Target, 7,8-dihydroneopterin aldolase from Bacteroidales: MLFRSKIYLKNVRFHAYHGVLPQETQVGNDYVVNLDVSYDFSKAMETDELAGTLNYAELYELVKQEMEIPSKLLEHVAGRIGKRLFAEYPTIQKIQLAITKVNPPFGADCDGAGVEVVLTNDKTL

Starting antibody Fv: VH: QVQLVQSGAEVKKPGSSVKVSCKASGYTFTHYAMSWVRQAPGQGLEWIGGIALLYDTTNYNAKFQGRVTITVDKSTTTAYMELSSLRSEDTAVYFCARSLSILRAALLPVWGQGTTVTVSS VL: DIQMTQSPSSLSASVGDRVTITCKASQSIDVYLAWYQQKPGKAPKFLIYAASFLASGVPDRFSGSGSGTDFTLTISSLQPEDFATYFCQQYYSSTGTFGQGTKLEIK

In silico complex, binder last:
């Protein structure tokens, strides 16, 4: 019956210390994270029970904790978030995750730069 | 390296208490829940309880409710399990185990070496 | 409480054999099932999570399958180091109930 559903975090803001430049690792940057999680919550639509859906407050806490651990590459941060989400919530069908560094320190006049991944739950990985 | 190092073996008399420690290293201590699991001689694994370190929320197996207390010291990254009113049936190896989860103690990728507790007259 | 029942309780097999161990839950746990290996005097070793995902460093001769209430651990070609006791565990609920264990012995 339900063909597509997702739970999302939109424009969640963090201050974090990813990168390799001293300004990045010592002063930090502001980041914006967007997470879309494809998850079948059709049971919750019918029953109004929390067990039938995925708790977006738990998704936020997981993202927050991974953002608090510095990495040189945003690709690595995205990988950690994806791996941890699938391990903890194996019924997630697909993740779309974007991590944007706001006002990046490479001299461009831009709103941000970052990475975006689309991940599926692959049992062989 | 992620490690859980437990305190040494204990020999106790019935009616006394035991407190087992579990020193964690190699990861951010508050990012994961911690569980305690025991195994009596020749028996299977029995979940005792756990603590979600983010909110200091404890959950106990109903079998041990009222006799067990799980605490942590975040400054030393050490978890403790205290079991009171000991009986001979409490003779077992006691393990601490770190969960994969922030809140759920159940999925246990990392285990301590175990602490043997012997309760004898 | 969700009860976990393993079959068989013990099993004798030879090196090279294919071995299957089953685990049944008293209610649906979806795919929230883990498998552990334990050798005498040692802590359990994490093998499989989410019913079928191998933990890091686990040889691919180990596999898991199942969902709902019925789950299977398979060792495709038994090795000498695989003689141990195997436990399933549900992590669907907050308490994390273990099966009673299956002892795998050399024939």
């Amino acid at each position: 019956m339900l063909f597509r559903s997702k739970i999302y975090l939109k424009n969640v803001r963090f201050h974090a210390y990813h990168g390799v430049l001293p300004q990045e690792t010592q002063v930090g940057n502001d980041y914006v994270v967007n997470l879309d999680v494809s998850y079948d919550f059709s049971k919750a639509m019918e029953t109004d029970e929390l067990a039938g859906t995925l708790n977006y407050a738990e998704l936020y806490e997981l993202v927050k904790q991974e953002m608090e651990i510095p990495s040189k590459l945003l690709e690595h941060v995205a990988g950690r978030i994806g791996k941890r989400l699938f391990a903890e919530y194996p019924t997630i069908q697909k993740i779309q995750l974007a991590i944007t560094k706001v006002n990046p320190p490479f001299g461009a006049d831009c709103d941000g730069a970052g990475v975006e991944v689309v991940l599926t739950n692959d049992k062989t990985l | 390296q992620v490690q859980l190092v437990q305190s040494g073996a204990e020999v106790k008399k019935p009616g006394s208490s035991v407190k087992v420690s579990c020193k964690a290293s190699g990861y951010t201590f508050t990012h994961y829940a911690m569980s305690w699991v025991r195994q009596a001689p020749g028996q299977g694994l029995e979940w005792i309880g756990g603590i979600a370190l983010l909110y200091d929320t404890t959950n106990y197996n109903a079998k041990f409710q009222g006799r067990v207390t799980i605490t942590v010291d975040k400054s030393t990254t050490t978890a403790y399990m205290e079991l009171s009113s000991l009986r001979s049936e409490d003779t077992a190896v006691y393990f601490c185990a770190r969960s994969l989860s922030i809140l759920r103690a159940a999925l246990l990728p990392v285990w301590g070496q175990g602490t043997t507790v012997t309760v004898s007259s | 409480d969700i009860q976990m029942t393993q079959s068989p309780s013990s099993l004798s097999a030879s090196v090279g054999d294919r071995v299957t161990i089953t685990c049944k839950a008293s209610q649906s746990i979806d795919v929230y099932l883990a498998w552990y290996q334990q050798k005498p005097g040692k802590a359990p070793k994490f093998l499989i999570y989410a019913a079928s995902f191998l933990a890091s460093g686990v040889p691919d001769r180990f596999s898991g399958s199942g969902s709902g209430t019925d789950f299977t651990l398979t060792i495709s070609s038994l090795q000498p180091e695989d003689f141990a006791t195997y436990f399933c565990q549900q992590y669907y609920s907050s308490t994390g109930t273990f099966g009673q264990g299956t002892k795998l012995e050399i024939k």

The site on the target took in two helical stretches, one bearing E58, E61, L62, Q65, E66 and E68, the other K83, R84, F86, A87 and E88. It extended to loop residues Y89, P90, T91 and K123 and strand residues T120 and N121. Numbering ran sequentially along each chain and followed no antibody scheme. All structures were computed, so every effect on binding below was a prediction rather than a measurement. The starting Fv could not be placed reliably on the target.

Heavy-chain L100Y was inferior to the start by the score. It put a larger, aromatic side chain into CDR-H3. Neither version had a dependable binding geometry, so no contact could explain the drop, and the start remained the running best.

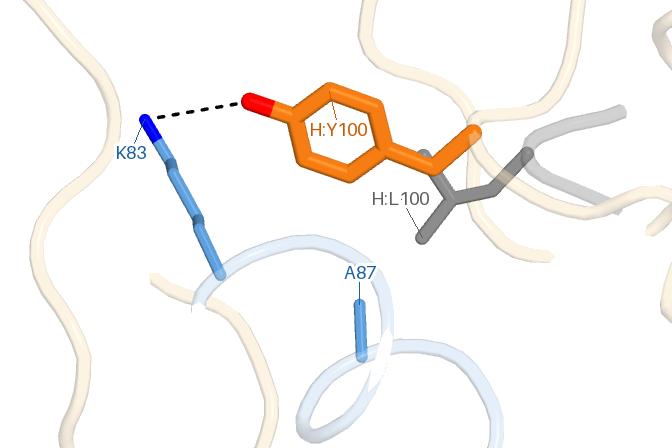
Heavy-chain L100Y is shown with the old side chain in gray, the new one in orange, and target K83 and A87 in blue. Throughout, dashed lines are the polar contacts of just the one model drawn; the text goes by what most predictions agree on, which may be fewer bonds.

Heavy-chain R104T was predicted to weaken binding. A long, positive CDR-H3 side chain became short and neutral. The placement of the Fv stayed uncertain, leaving the cause open, and arginine was retained.

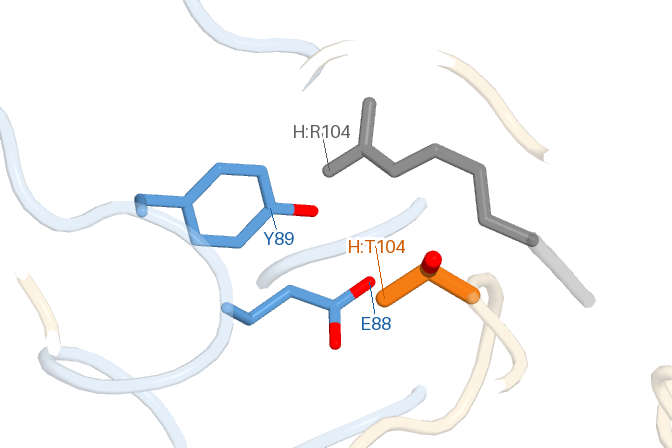
Heavy-chain R104T is shown with target E88 and Y89.

With heavy-chain R104Y, computed binding went down. Tyrosine offered bulk and a hydroxyl but no charge, which suggested that size alone could not replace arginine. There was no trustworthy pose to check this against, and the mutant was dropped.

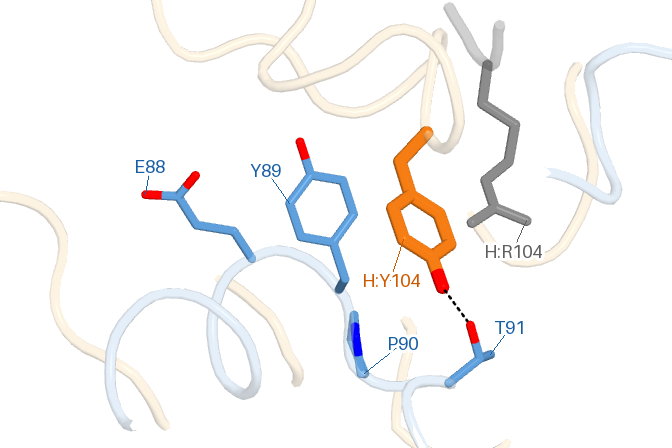
Heavy-chain R104Y is shown with target E88, Y89, P90 and T91, the old binder laid onto the new pose.

Heavy-chain I102V was less likely to bind than the start, by the model. Valine kept the branched, hydrophobic character of this CDR-H3 residue with one carbon fewer. The complex was too uncertain to interpret, and isoleucine stayed.

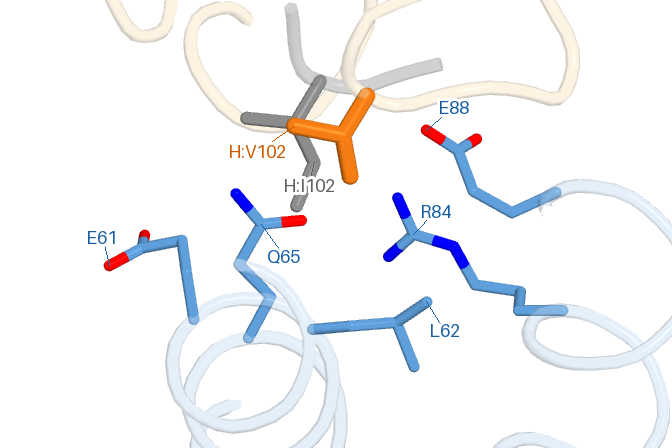
Heavy-chain I102V is shown with target E61, L62, Q65, R84 and E88.

Heavy-chain R104K left predicted affinity about the same and was not kept. The lysine only grazed target E88. Because it matched arginine where neutral threonine and tyrosine had fallen short, positive charge seemed to be the useful property at this position.

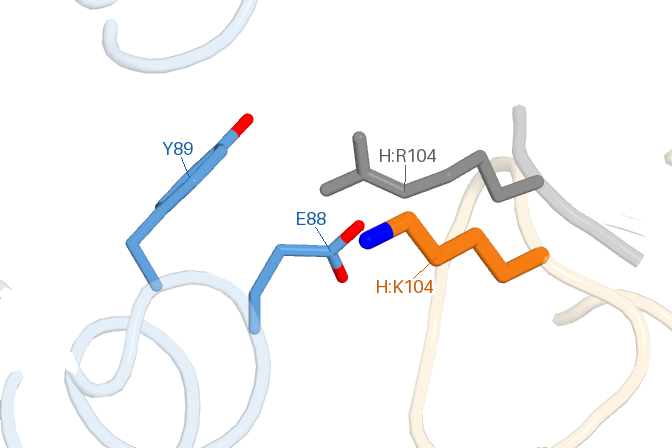
Heavy-chain R104K is shown with target E88 and Y89.

Heavy-chain L103K was predicted to strengthen binding greatly. Where the start had lacked a settled pose, the new CDR-H3 lysine lay against target E58 and formed a salt bridge with it. Lysine has a hydrocarbon stem for packing and a charged tip that leucine lacks, and pairing that tip with an acidic helix plausibly anchored the loop. This mutant became the running best.

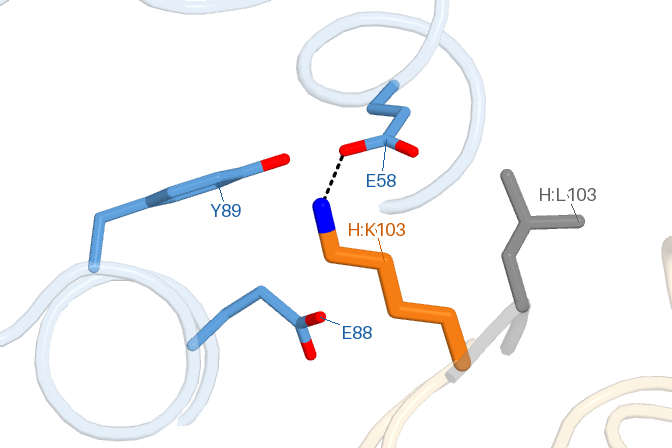
Heavy-chain L103K is shown with target E58, E88 and Y89.

When heavy-chain P109E was added, predicted affinity increased. The CDR-H3 proline had made no lasting contact with the target, whereas glutamate formed a salt bridge with target K83. Heavy-chain L100 also came to rest against that lysine. The new charge pair was the likeliest cause, though removing proline might also have relaxed the backbone. The mutation was carried forward, making heavy-chain L103K+P109E the running best.

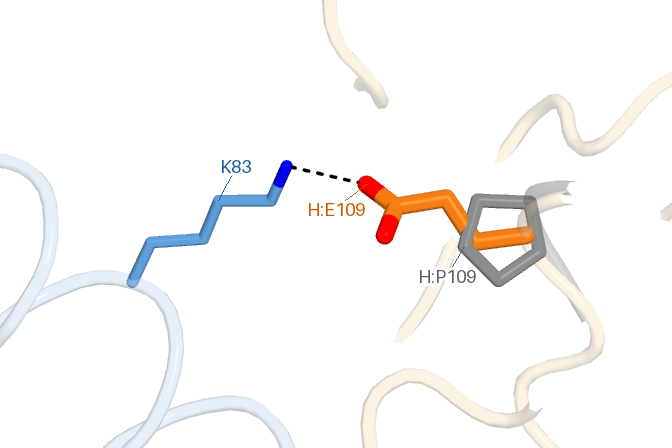
Heavy-chain P109E is shown with target K83.

Heavy-chain Y32F was about level with the running best by the score. In CDR-H1, phenylalanine leaned on target R84 just as tyrosine had. An aromatic face can pack against arginine with or without a hydroxyl, so that group appeared dispensable. Tyrosine was retained.

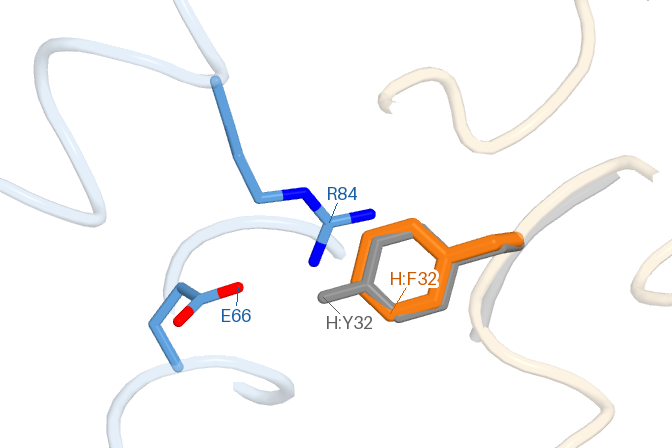
Heavy-chain Y32F is shown with target E66 and R84.

Light-chain S52F left computed binding essentially unchanged. The CDR-L2 serine had touched target K123, and phenylalanine reached both K123 and N121. However, neighboring light-chain F53 lost its own contact with target N121, so one ring seemed merely to take over from another. The mutation was not adopted.

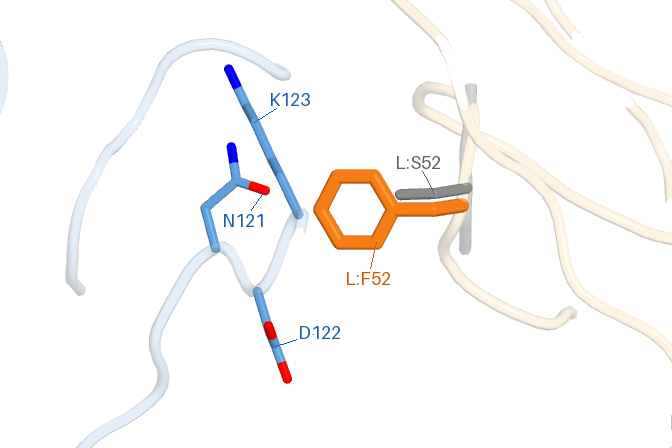
Light-chain S52F is shown with target N121, D122 and K123.

With heavy-chain Y32Q, predicted affinity decreased. Glutamine lay against target Q65 in place of R84. Heavy-chain H31 lost its backbone hydrogen bond to target R84, while target K83 lost both the packing from heavy-chain L100 and the salt bridge from heavy-chain E109. Since phenylalanine had been tolerated, the ring probably helped hold CDR-H1 and CDR-H3 against this helix. The running best stood.

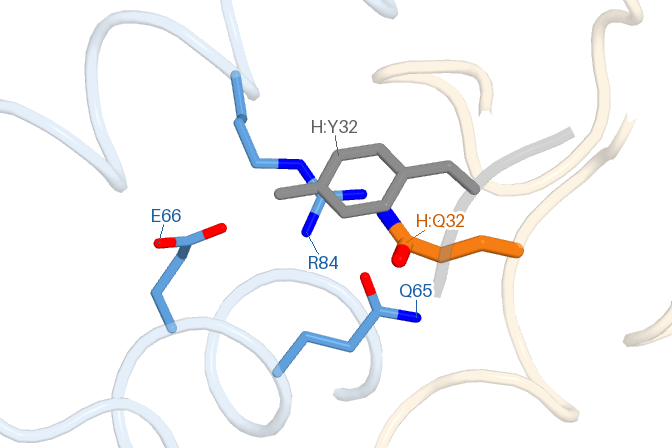
Heavy-chain Y32Q is shown with target Q65, E66 and R84.

Heavy-chain I102A was far inferior by the score and was rejected. Isoleucine had nestled against target E58 and L62 while making a backbone hydrogen bond to target E88, and alanine kept only that bond. Heavy-chain L54 also lost contact with target E61, and target E58 lost its hydrogen bond from heavy-chain Y55 and its packing with heavy-chain K103. Together with the earlier valine result, this suggested that the full hydrophobic bulk of isoleucine helped seat the surrounding residues on the helix.

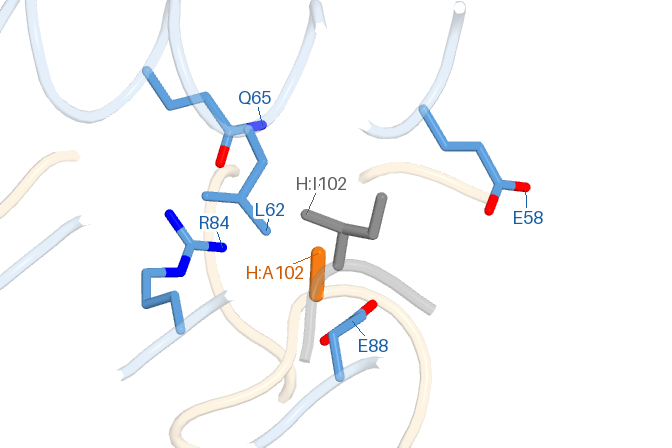
Heavy-chain I102A is shown with target E58, L62, Q65, R84 and E88.

Light-chain Y32K was predicted to weaken binding sharply. Both side chains at this CDR-L1 position contacted target P90, and the only contact lost was between light-chain D30 and target T91, which hardly explained so large a drop. Aromatic rings stack well on proline, so a flexible, charged lysine may have been a much poorer partner despite still touching it. Tyrosine stayed.

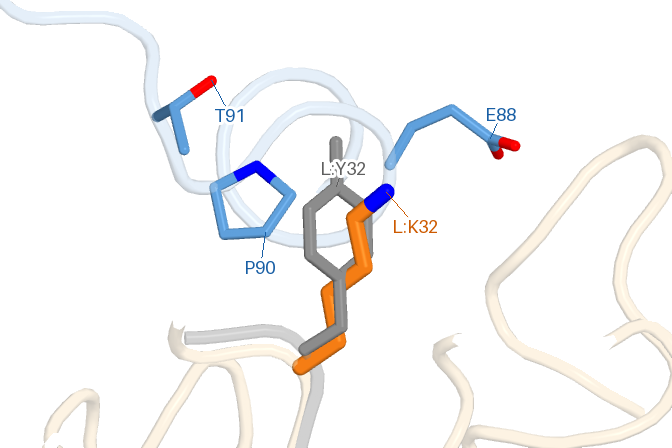
Light-chain Y32K is shown with target E88, P90 and T91.

Light-chain Y91F was about as likely to bind as the running best, by the model. The CDR-L3 ring still met target P90, but removing the hydroxyl removed a hydrogen bond to the backbone of target A87. The salt bridge from heavy-chain R104 to target E88 also disappeared, as did the contact of light-chain S52 with target K123. These losses apparently cost little in this mutant, which was not carried forward.

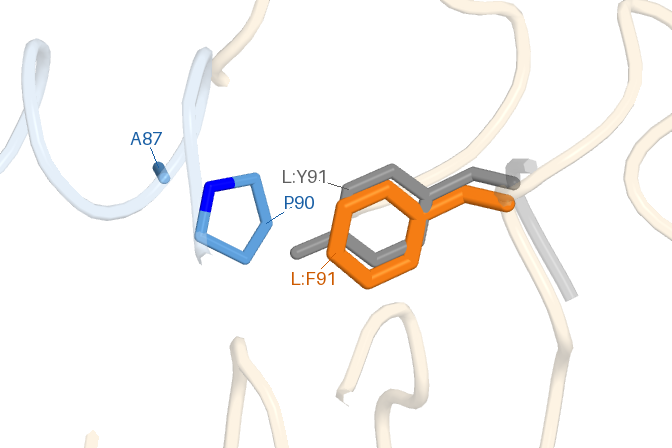
Light-chain Y91F is shown with target A87 and P90.

With heavy-chain Y55V, computed binding went down. The CDR-H2 tyrosine had hydrogen-bonded to target E58, whereas valine, short and nonpolar, found no consistent partner. The backbone hydrogen bond from heavy-chain H31 to target R84 was lost too, along with the contacts of light-chain D30 and S52 with target T91 and K123, respectively. Such scattered losses suggested that tyrosine helped set the orientation of the whole Fv, and the mutant was set aside.

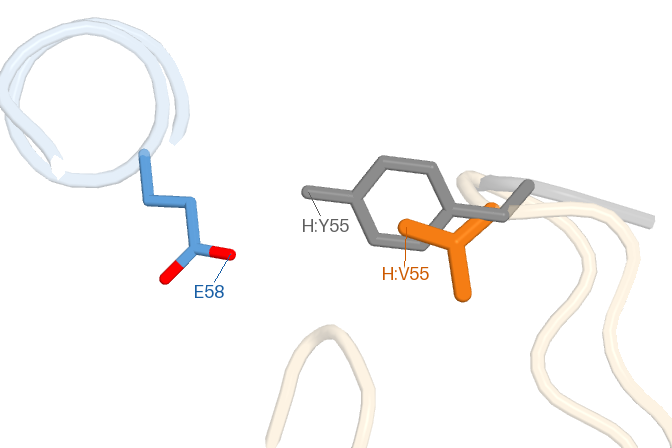
Heavy-chain Y55V is shown with target E58.

Light-chain V31L was superior to the running best by the score. Valine in CDR-L1 had touched only target P90, while leucine kept that contact and also reached target K123. The longer hydrophobic side chain probably filled space between the proline ring and the lysine's hydrocarbon stem. The mutation was kept.

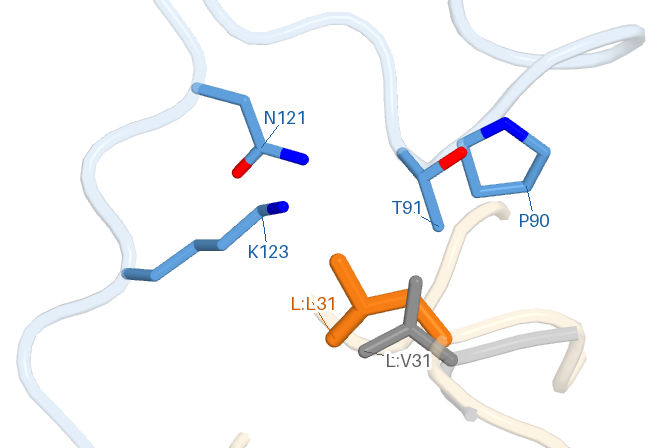
Light-chain V31L is shown with target P90, T91, N121 and K123.

The best design overall combined heavy-chain L103K+P109E with light-chain V31L. It was far superior to the start by the score, and its interface was predicted with confidence.

Final Fv: VH: QVQLVQSGAEVKKPGSSVKVSCKASGYTFTHYAMSWVRQAPGQGLEWIGGIALLYDTTNYNAKFQGRVTITVDKSTTTAYMELSSLRSEDTAVYFCARSLSIKRAALLEVWGQGTTVTVSS VL: DIQMTQSPSSLSASVGDRVTITCKASQSIDLYLAWYQQKPGKAPKFLIYAASFLASGVPDRFSGSGSGTDFTLTISSLQPEDFATYFCQQYYSSTGTFGQGTKLEIK

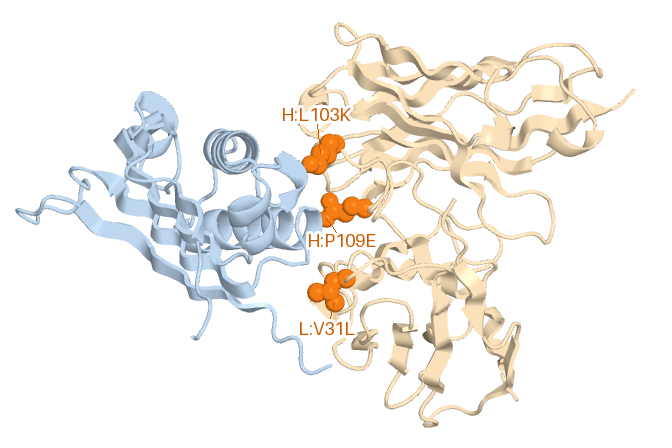
The whole final complex is shown with the target in pale blue, the binder in pale orange, and the side chains that differ from the start as orange spheres.

Against this target, the predictions favored a CDR-H3 that matched the charges on the helices: lysine at heavy-chain 103 for target E58, and glutamate at heavy-chain 109 for target K83. A positive residue was also preferred at heavy-chain 104, near target E88, although its salt bridge did not appear essential. Among these charges, heavy-chain 102 needed the hydrophobic bulk of isoleucine against target E58 and L62. On the flanks, the model preferred an aromatic ring at heavy-chain 32 on target R84, and tyrosine at heavy-chain 55, long enough to hydrogen-bond to target E58.

Around target P90, the predictions favored a nonpolar cover from the light chain: tyrosine at light-chain 32, either tyrosine or phenylalanine at light-chain 91, and leucine at light-chain 31 reaching across to target K123. Extra bulk at light-chain 52 brought no predicted gain. The changes to avoid, by the model, were shortening heavy-chain I102 or Y55, replacing the ring at position 32 of either Fv chain with a flexible polar or charged side chain, and, on the less certain evidence of poorly defined poses, neutralizing heavy-chain R104 or enlarging heavy-chain L100 to tyrosine.